The nanobody covered a mostly helical, strongly acidic surface of the SOS cell division inhibitor from an unclassified Marinobacter, where aspartates and glutamates lay beside a glutamine and a patch of leucines.

Target: MPLTLEKLDDLNDELRQALVAENWSGFSDLNSLIQPAVEGVMTSLRAGEVSPEAVQERLETLQSLCLEAQGGAERTREEARAALKDIQRNQQATRAYHNVQGGPAG

Starting nanobody: QVQLVESGGGLVQAGGSLRLSCAVSGRTDSVRVSGWFRQAPGKEREFVATIFKLSGSTLYADSVKGRFTISRDTAKNMVFLQMNSLKIEDTALYYCAVIVRSGFDTPTDPDAYDYWGQGTQVTVSS

Computed backbone of the complex, before any changes:
């Protein structure tokens, strides 16, 4: 198997493991490797060293992993946003109690 | 075509530390995952720690989390296991292992690993 296909397979394997673990920072660290890996297999394809079917299969896997990661990261951001709204609401309520304690007018 | 040699085992008192080393040779460019496993007498081989090639991400067994650290030196083809706060139950034969095949499944399962060292003995005394 050509080295370019091996590199893309290695990348897909680690992206999959990061997804399963919900390790978004690990997934993000791997993002910088995507473009070089894809360029490598496309170079091999143009040189006739790999079949279009082998390249297509791996690019489809990569796309699926990236789309799933995008959805997972979005859900995580939504959960954090909801928690922040709750915290802000409770902080406002706490200030209201603090202001009442600050003393009555005279 | 990968060979693994563990070293650094020995006798240590509970609460002590040891550092295990694994020298990896042969087709080292084919290694995708490196891991440590251990086997106590009469027990099955159990997962300890693993490190991934590209990301450097790590996984640990719950029993060693916070006490053990897996690391590597890619220039020297070495894998390490730093073991701190050792307990009597950490006594075992420790194995280095690697995955070279693509599409690996469960890196915590010893059956996923393609090549194994012969092991180095760690004995923790009270």
């Amino acid at each position: 198997m050509p080295l370019t296909l091996e590199k893309l397979d290695d990348l897909n394997d680690e992206l999959r493991q990061a997804l399963v673990a919900e390790n978004w920072s690990g997934f993000s660290d791997l993002n910088s490797l995507i473009q070089p890996a894809v360029e490598g297999v496309m170079t091999s394809l143009r040189a006739g060293e790999v079949s279009p079917e082998a390249v297509q299969e791996r690019l489809e896997t990569l796309q699926s992993l990236c789309l799933e990661a995008q959805g997972g990261a979005e859900r995580t951001r939504e959960e954090a946003r909801a928690a922040l709204k709750d915290i802000q609401r409770n902080q406002q309520a706490t200030r209201a109690y603090h202001n009442v304690q600050g003393g009555p007018a005279g | 075509q990968v060979q693994l040699v563990e070293s650094g085992g020995g006798l240590v008192q509970a609460g002590g530390s040891l550092r295990l080393s694994c020298a990896v040779s042969g087709r080292t460019d084919s290694v995708r995952v490196s891991g440590w496993f251990r086997q106590a007498p009469g027990k099955e081989r159990e997962f300890v720690a693993t490190i991934f090639k590209l990301s450097g991400s790590t996984l640990y067994a719950d029993s060693v989390k916070g006490r053990f650290t897996i690391s590597r030196d890619t220039a020297k083809n070495m894998v390490f296991l730093q073991m701190n706060s050792l307990k009597i139950e950490d006594t075992a034969l420790y194995y280095c292992a690697v995955i070279v095949r693509s599409g690996f499944d469960t890196p915590t399962d010893p059956d996923a690993y393609d090549y194994w060292g012969q092991g180095t003995q760690v004995t923790v005394s009270s």

All structures and binding effects were predicted and may be mistaken. Numbering is sequential along each chain, and edited residues are always the nanobody's.

The first step put tyrosine in place of Phe52, glutamine in place of Gly103 and leucine in place of Pro107. Phe52 had rested against target Glu14 and Gln17, Pro107 against Gln17, and Gly103 had a backbone hydrogen bond with target Asp13. Predicted affinity decreased sharply. No reliable binding arrangement emerged, perhaps because the larger side chains crowded the helix.

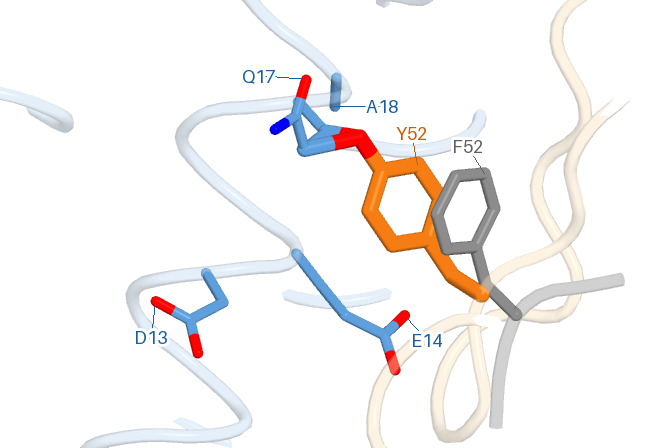
Tyrosine (orange) in place of Phe52 (gray), with target Glu14 and Gln17 (blue). Each close-up shows one of several predicted models, with close polar atoms joined by dashes; the text goes by what most predictions agree on, which may be fewer bonds.

Next came glycine in place of Phe52, leucine in place of Phe104 and valine in place of Tyr113. Phe104 had covered target Asp13 and Gln17, while Tyr113 had no lasting contact. This was predicted to be very damaging. Placement became uncertain, plausibly because both rings around target Gln17 were gone.

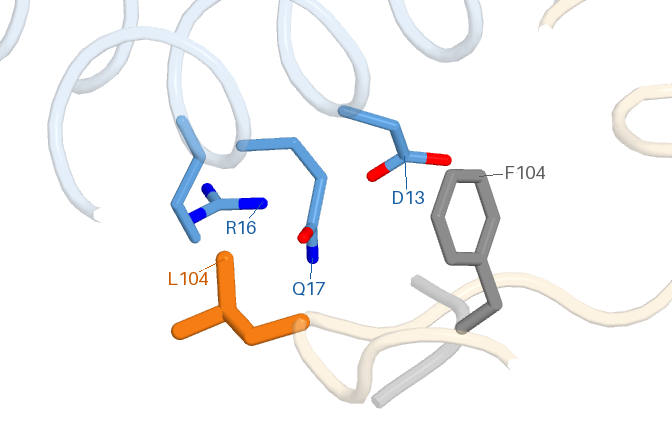
Leucine in place of Phe104, overlaid on the earlier pose, with target Asp13 and Gln17.

Tyrosine in place of Arg32 accompanied leucine in place of Phe104 and asparagine in place of Asp105. Arg32 had formed a salt bridge with target Asp10, and Asp105 a backbone hydrogen bond with target Gln17. The variant was predicted to bind far worse, without a settled position. Losing a positive charge on this acidic surface may have contributed.

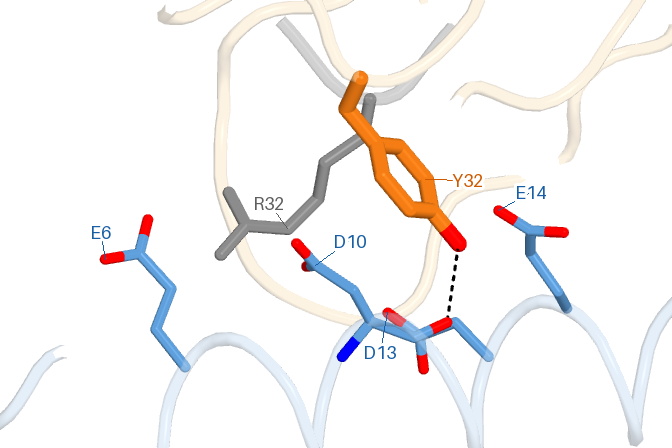
Tyrosine in place of Arg32, with target Glu6 and Asp10.

The fourth step combined tyrosine in place of Phe52, tyrosine in place of Ser55 and alanine in place of Gly103. Ser55 had hydrogen-bonded to target Glu14 and touched Leu30. The combination was predicted to be very harmful. It gave no dependable complex, possibly again through crowding.

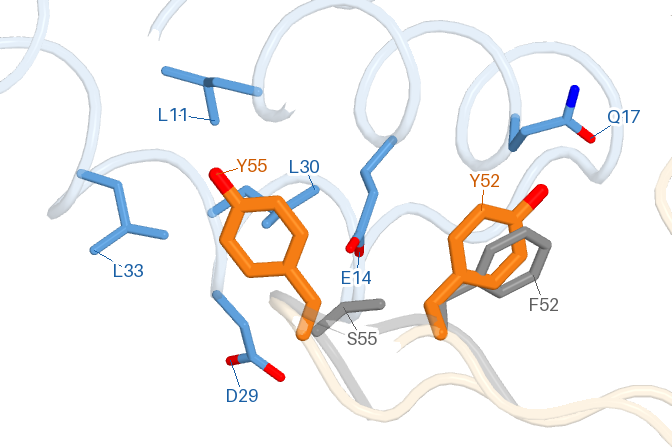
Tyrosines in place of Ser55 and Phe52, overlaid on the earlier pose, with target Glu14 and Leu30.

Glycine in place of Phe52 returned with arginine in place of Lys53 and tyrosine in place of Gly103. Lys53 had a salt bridge to target Asp10 and a backbone hydrogen bond with Glu14. Predicted affinity fell steeply, leaving the contacts undefined. Arginine kept the charge, so altered shape seemed the likelier problem.

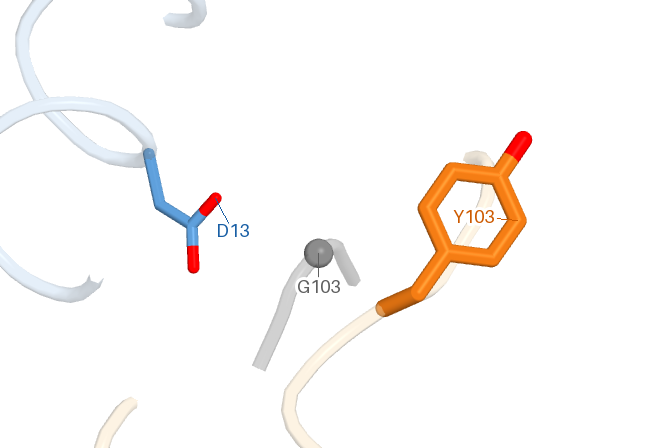
Tyrosine in place of Gly103, overlaid on the earlier pose, with target Asp13.

The sixth step put threonine in place of Ser57, tyrosine in place of Phe104 and asparagine in place of Asp105. Ser57 had grazed target Asn23, and the other two had met target Gln17. The set was predicted to be advantageous and became the current lead. Tyr104 kept the ring's packing and added backbone hydrogen bonds with target Arg16 and Gln17. Asn105 kept its backbone bond while shedding a negative charge, which may have eased repulsion, although no edit could be credited alone.

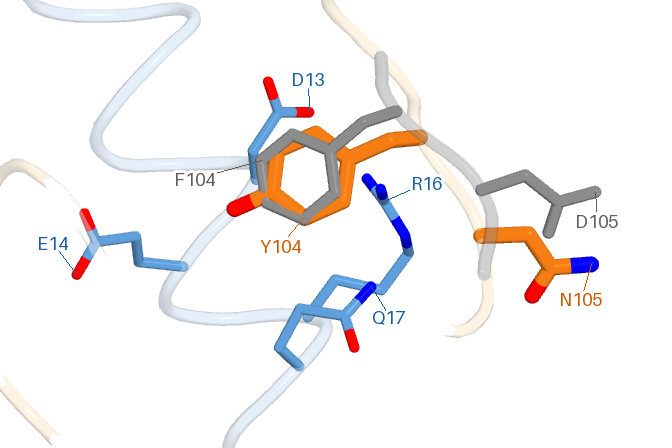
Tyrosine in place of Phe104 and asparagine in place of Asp105, with target Asp13, Arg16 and Gln17.

Then came lysine in place of Arg32, valine in place of Ser55 and serine in place of Thr108. The first two had held target Asp10 and Glu14 respectively, while Thr108 had no stable partner. Predicted affinity decreased. Lys32 bridged target Glu6 and Asp10, and Val55 lay against target Gly26, Asp29 and Leu30. However, the serine's side-chain hydrogen bond vanished, nanobody Lys53 and Leu54 let go of Asp10, and Tyr104 lost its bond with target Arg16. These losses may have outweighed the gains.

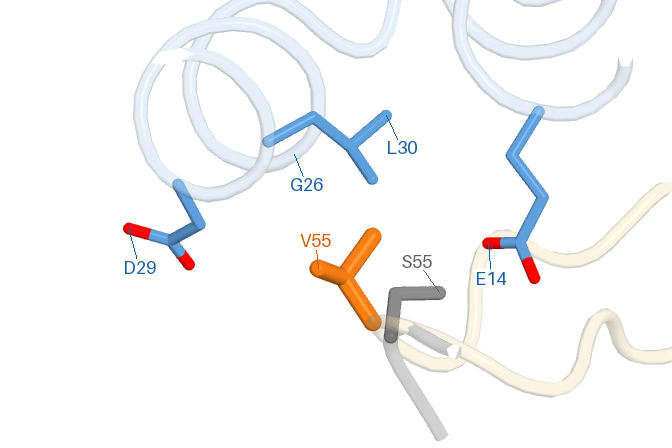
Valine in place of Ser55, with target Glu14, Gly26, Asp29 and Leu30.

The eighth step tried leucine in place of Phe52, proline in place of Ser102 and phenylalanine in place of Tyr104. Both rings had met target Gln17, and Ser102 had brushed Asp13. This design was predicted to bind worse. Packing persisted, but nanobody positions 104 and 105 lost their backbone hydrogen bonds, suggesting a shifted CDR3 loop.

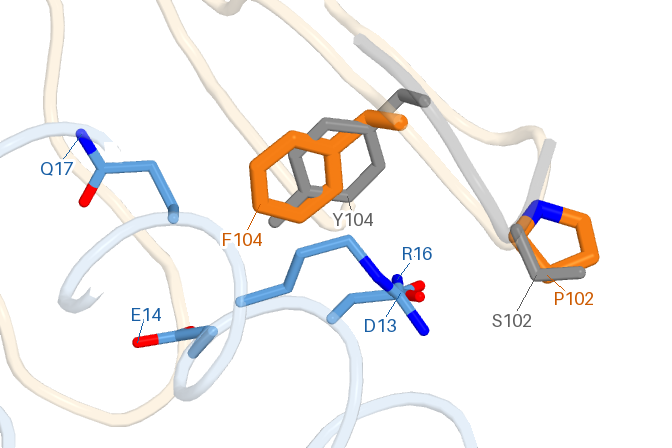
Phenylalanine in place of Tyr104 and proline in place of Ser102, with target Asp13 and Gln17.

Asparagine in place of Lys53, tyrosine in place of Ser102 and lysine in place of Gly103 changed residues facing target Asp10 and Asp13. They were predicted to be severely damaging, and no convincing fit appeared. A missing salt bridge or a crowded loop could have been responsible.

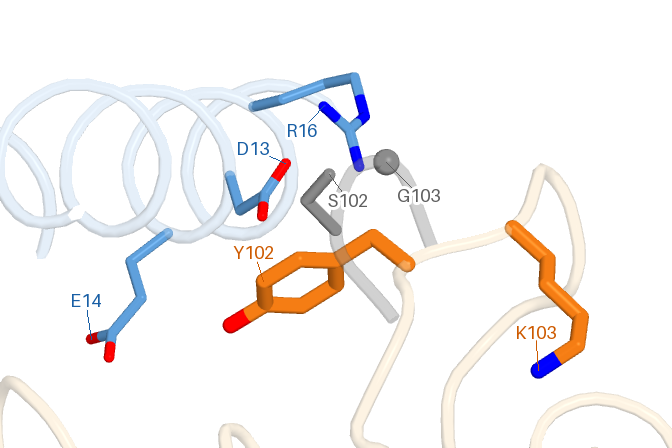
Tyrosine in place of Ser102 and lysine in place of Gly103, overlaid on the earlier pose, with target Asp13.

The tenth step put glutamate in place of Leu54, serine in place of Tyr104 and leucine in place of Asn105. Leu54 had nestled among target Asp10, Leu11, Glu14 and Leu33. Predicted affinity decreased greatly, with no trustworthy pose. A carboxylate probably suited neither the greasy nor the acidic neighbours.

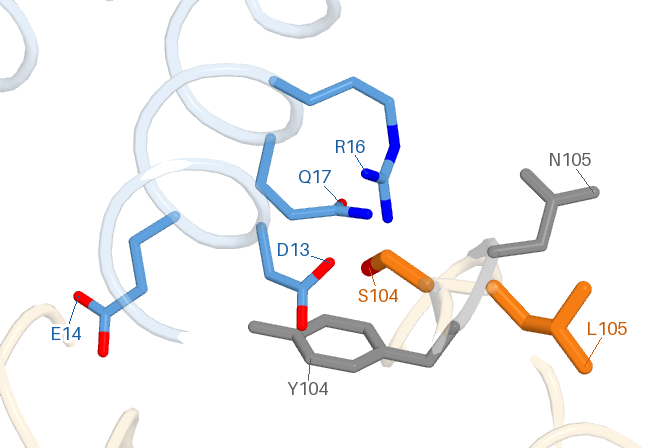
Serine in place of Tyr104 and leucine in place of Asn105, overlaid on the earlier pose, with target Gln17.

Leucine in place of Phe52, proline in place of Gly103 and threonine in place of Tyr104 altered the partners of target Asp13, Glu14 and Gln17. The variant was predicted to bind much worse and could not be placed reliably. Two rings were gone, and proline, rigid and lacking an amide hydrogen, may have disrupted backbone bonding.

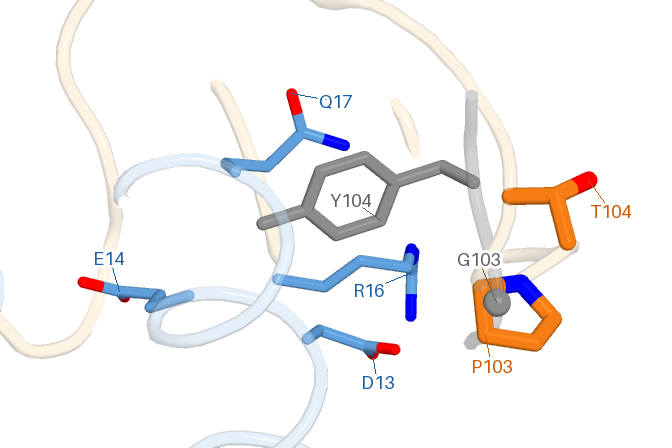
Threonine in place of Tyr104 and proline in place of Gly103, overlaid on the earlier pose, with target Asp13.

The twelfth step revisited lysine in place of Arg32 and valine in place of Ser55, now with serine in place of Thr106, which had lacked a consistent contact. Predicted affinity increased, and this became the current lead. Lys32 bridged target Glu6 and Asp10, while Ser106 grazed target Gln17. Val55 gave up the hydrogen bonds with target Glu14 but rested on Leu30, as nanobody Leu54 now did too.

Unlike in the seventh step, nanobody Lys53 and Leu54 held on to target Asp10, which may explain the opposite outcomes. The two variants differed only in which threonine became serine, and the contacts did not reveal why that mattered.

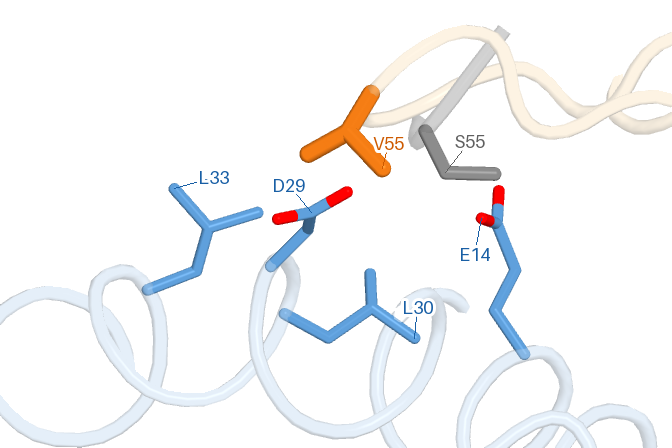
Valine in place of Ser55, with target Glu14, Leu30 and Leu33.

Leucine in place of Phe52, phenylalanine in place of Lys53 and glutamine in place of Tyr104 followed, at positions touching target Asp10, Asp13, Glu14 and Gln17. The edits were predicted to be highly harmful. The interface was unresolved, plausibly reflecting lost charge pairing and packing.

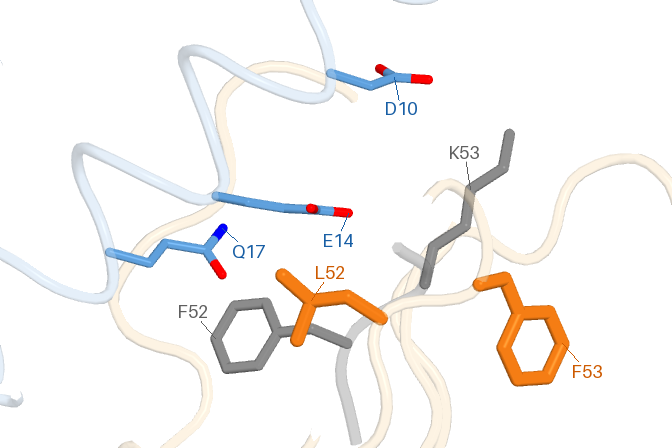
Leucine in place of Phe52 and phenylalanine in place of Lys53, with target Asp10, Glu14 and Gln17.

The fourteenth step used tyrosine in place of Phe52, leucine in place of Ser102 and tyrosine in place of Gly103. Ser102 had skimmed target Asp9 and Asp13. Predicted affinity dropped sharply. No clear binding mode remained, perhaps because of the added bulk.

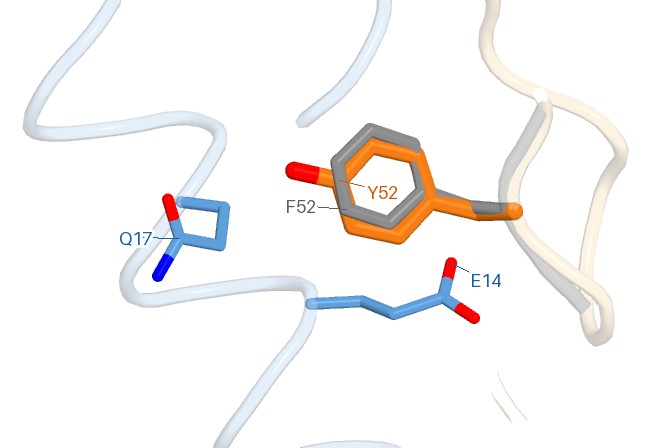
Tyrosine in place of Phe52, overlaid on the earlier pose, with target Glu14 and Gln17.

Next were leucine in place of Phe52, alanine in place of Ser102 and phenylalanine in place of Tyr104, changing both rings against target Gln17. This was predicted to be harmful. Phe104 kept its packing and Ala102 brushed target Asp13, but Leu52 reached only Glu14, so thinner coverage of Gln17 may have contributed.

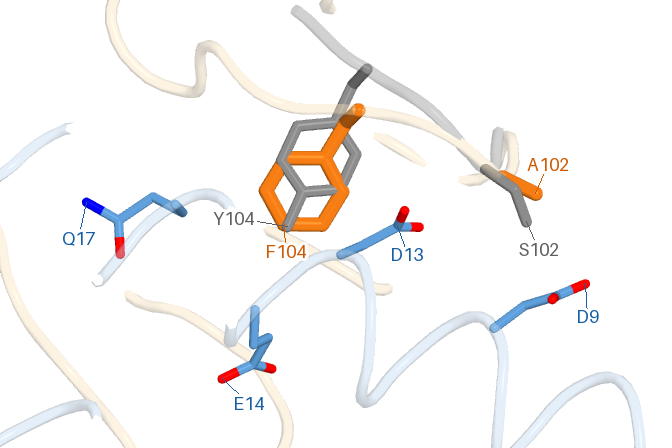
Phenylalanine in place of Tyr104 and alanine in place of Ser102, with target Asp13 and Gln17.

The sixteenth step put serine in place of Thr57, phenylalanine in place of Tyr104 and asparagine in place of Pro107. Thr57 had lightly touched target Asn23 and Gly26, and Pro107 target Gln17. The design was predicted to bind worse. Asn107 gained a hydrogen bond to Gln17 and the other contacts persisted, leaving the decline unexplained.

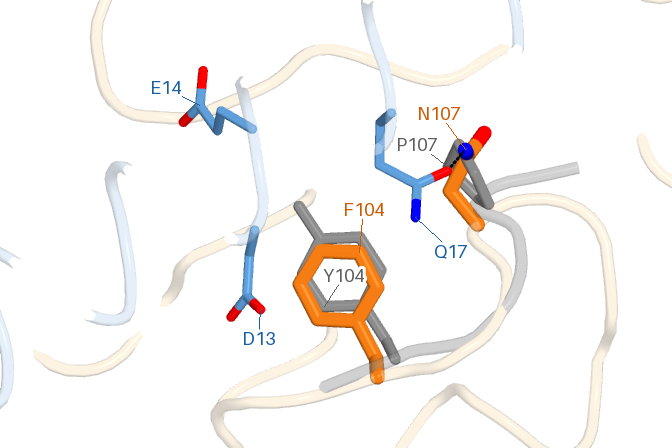
Phenylalanine in place of Tyr104 and asparagine in place of Pro107, with target Asp13 and Gln17.

Histidine in place of Phe52, tyrosine in place of Lys53 and proline in place of Val55 recast the CDR2 loop over target Asp10, Glu14, Gln17 and Leu30. The set was predicted to be very damaging, with no credible placement. Losing the lysine's charge and constraining the backbone were both possible causes.

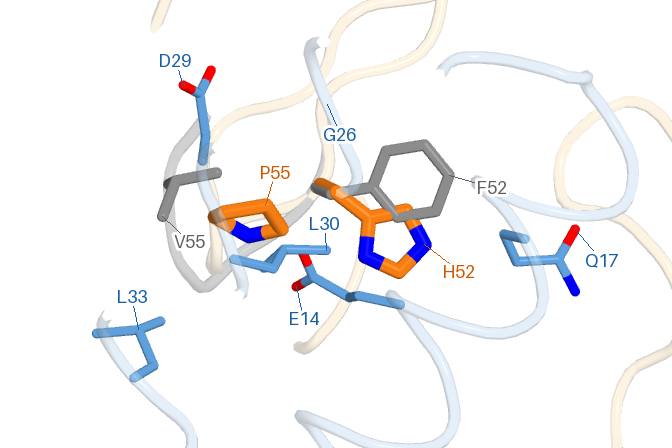
Histidine in place of Phe52 and proline in place of Val55, overlaid on the earlier pose, with target Glu14 and Leu30.

The eighteenth step brought valine in place of Leu54, alanine in place of Ser102 and arginine in place of Tyr104. Leu54 had reached target Leu11, Leu30 and Leu33. Predicted affinity decreased greatly, and the pose was uncertain. Valine may have been too short, and arginine's charge a poor substitute for a ring.

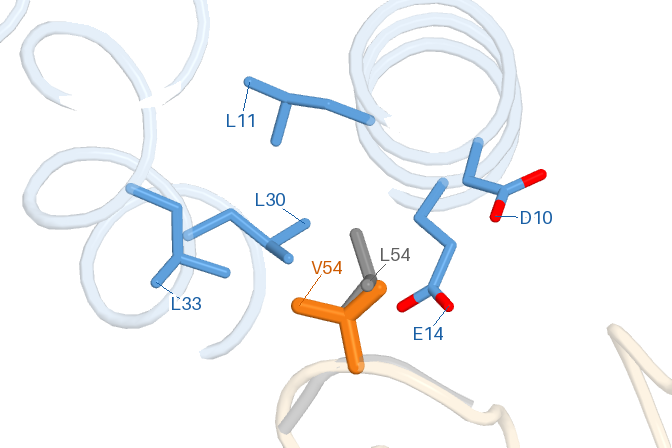
Valine in place of Leu54, overlaid on the earlier pose, with target Leu11, Leu30 and Leu33.

The best design came from the twelfth step and carried Lys32, Val55, Thr57, Tyr104, Asn105 and Ser106. It was predicted to bind far better than the start, with moderate confidence in its modelled interface.

Final nanobody: QVQLVESGGGLVQAGGSLRLSCAVSGRTDSVKVSGWFRQAPGKEREFVATIFKLVGTTLYADSVKGRFTISRDTAKNMVFLQMNSLKIEDTALYYCAVIVRSGYNSPTDPDAYDYWGQGTQVTVSS

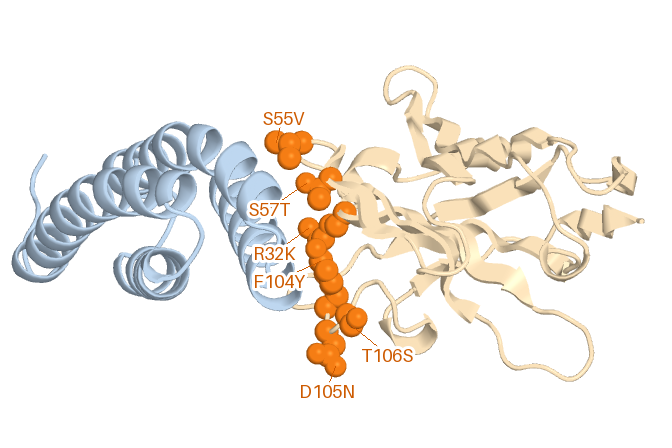
The final complex, with the target pale blue, the nanobody pale orange and its changed side chains as orange spheres.

The predictions favored positive side chains at nanobody positions 32 and 53 facing target Asp10, with Lys32 also reaching Glu6, and hydrophobic Leu54 and Val55 against the target's leucines. Around target Asp13, Glu14 and Gln17, they favored phenylalanine at 52, glycine at 103, tyrosine at 104 and neutral asparagine at 105. They disfavored every variant that replaced nanobody Phe52, Lys53, Leu54 or Gly103, or removed the ring at 104. Because edits always came in groups, these preferences applied to combinations more surely than to any single residue.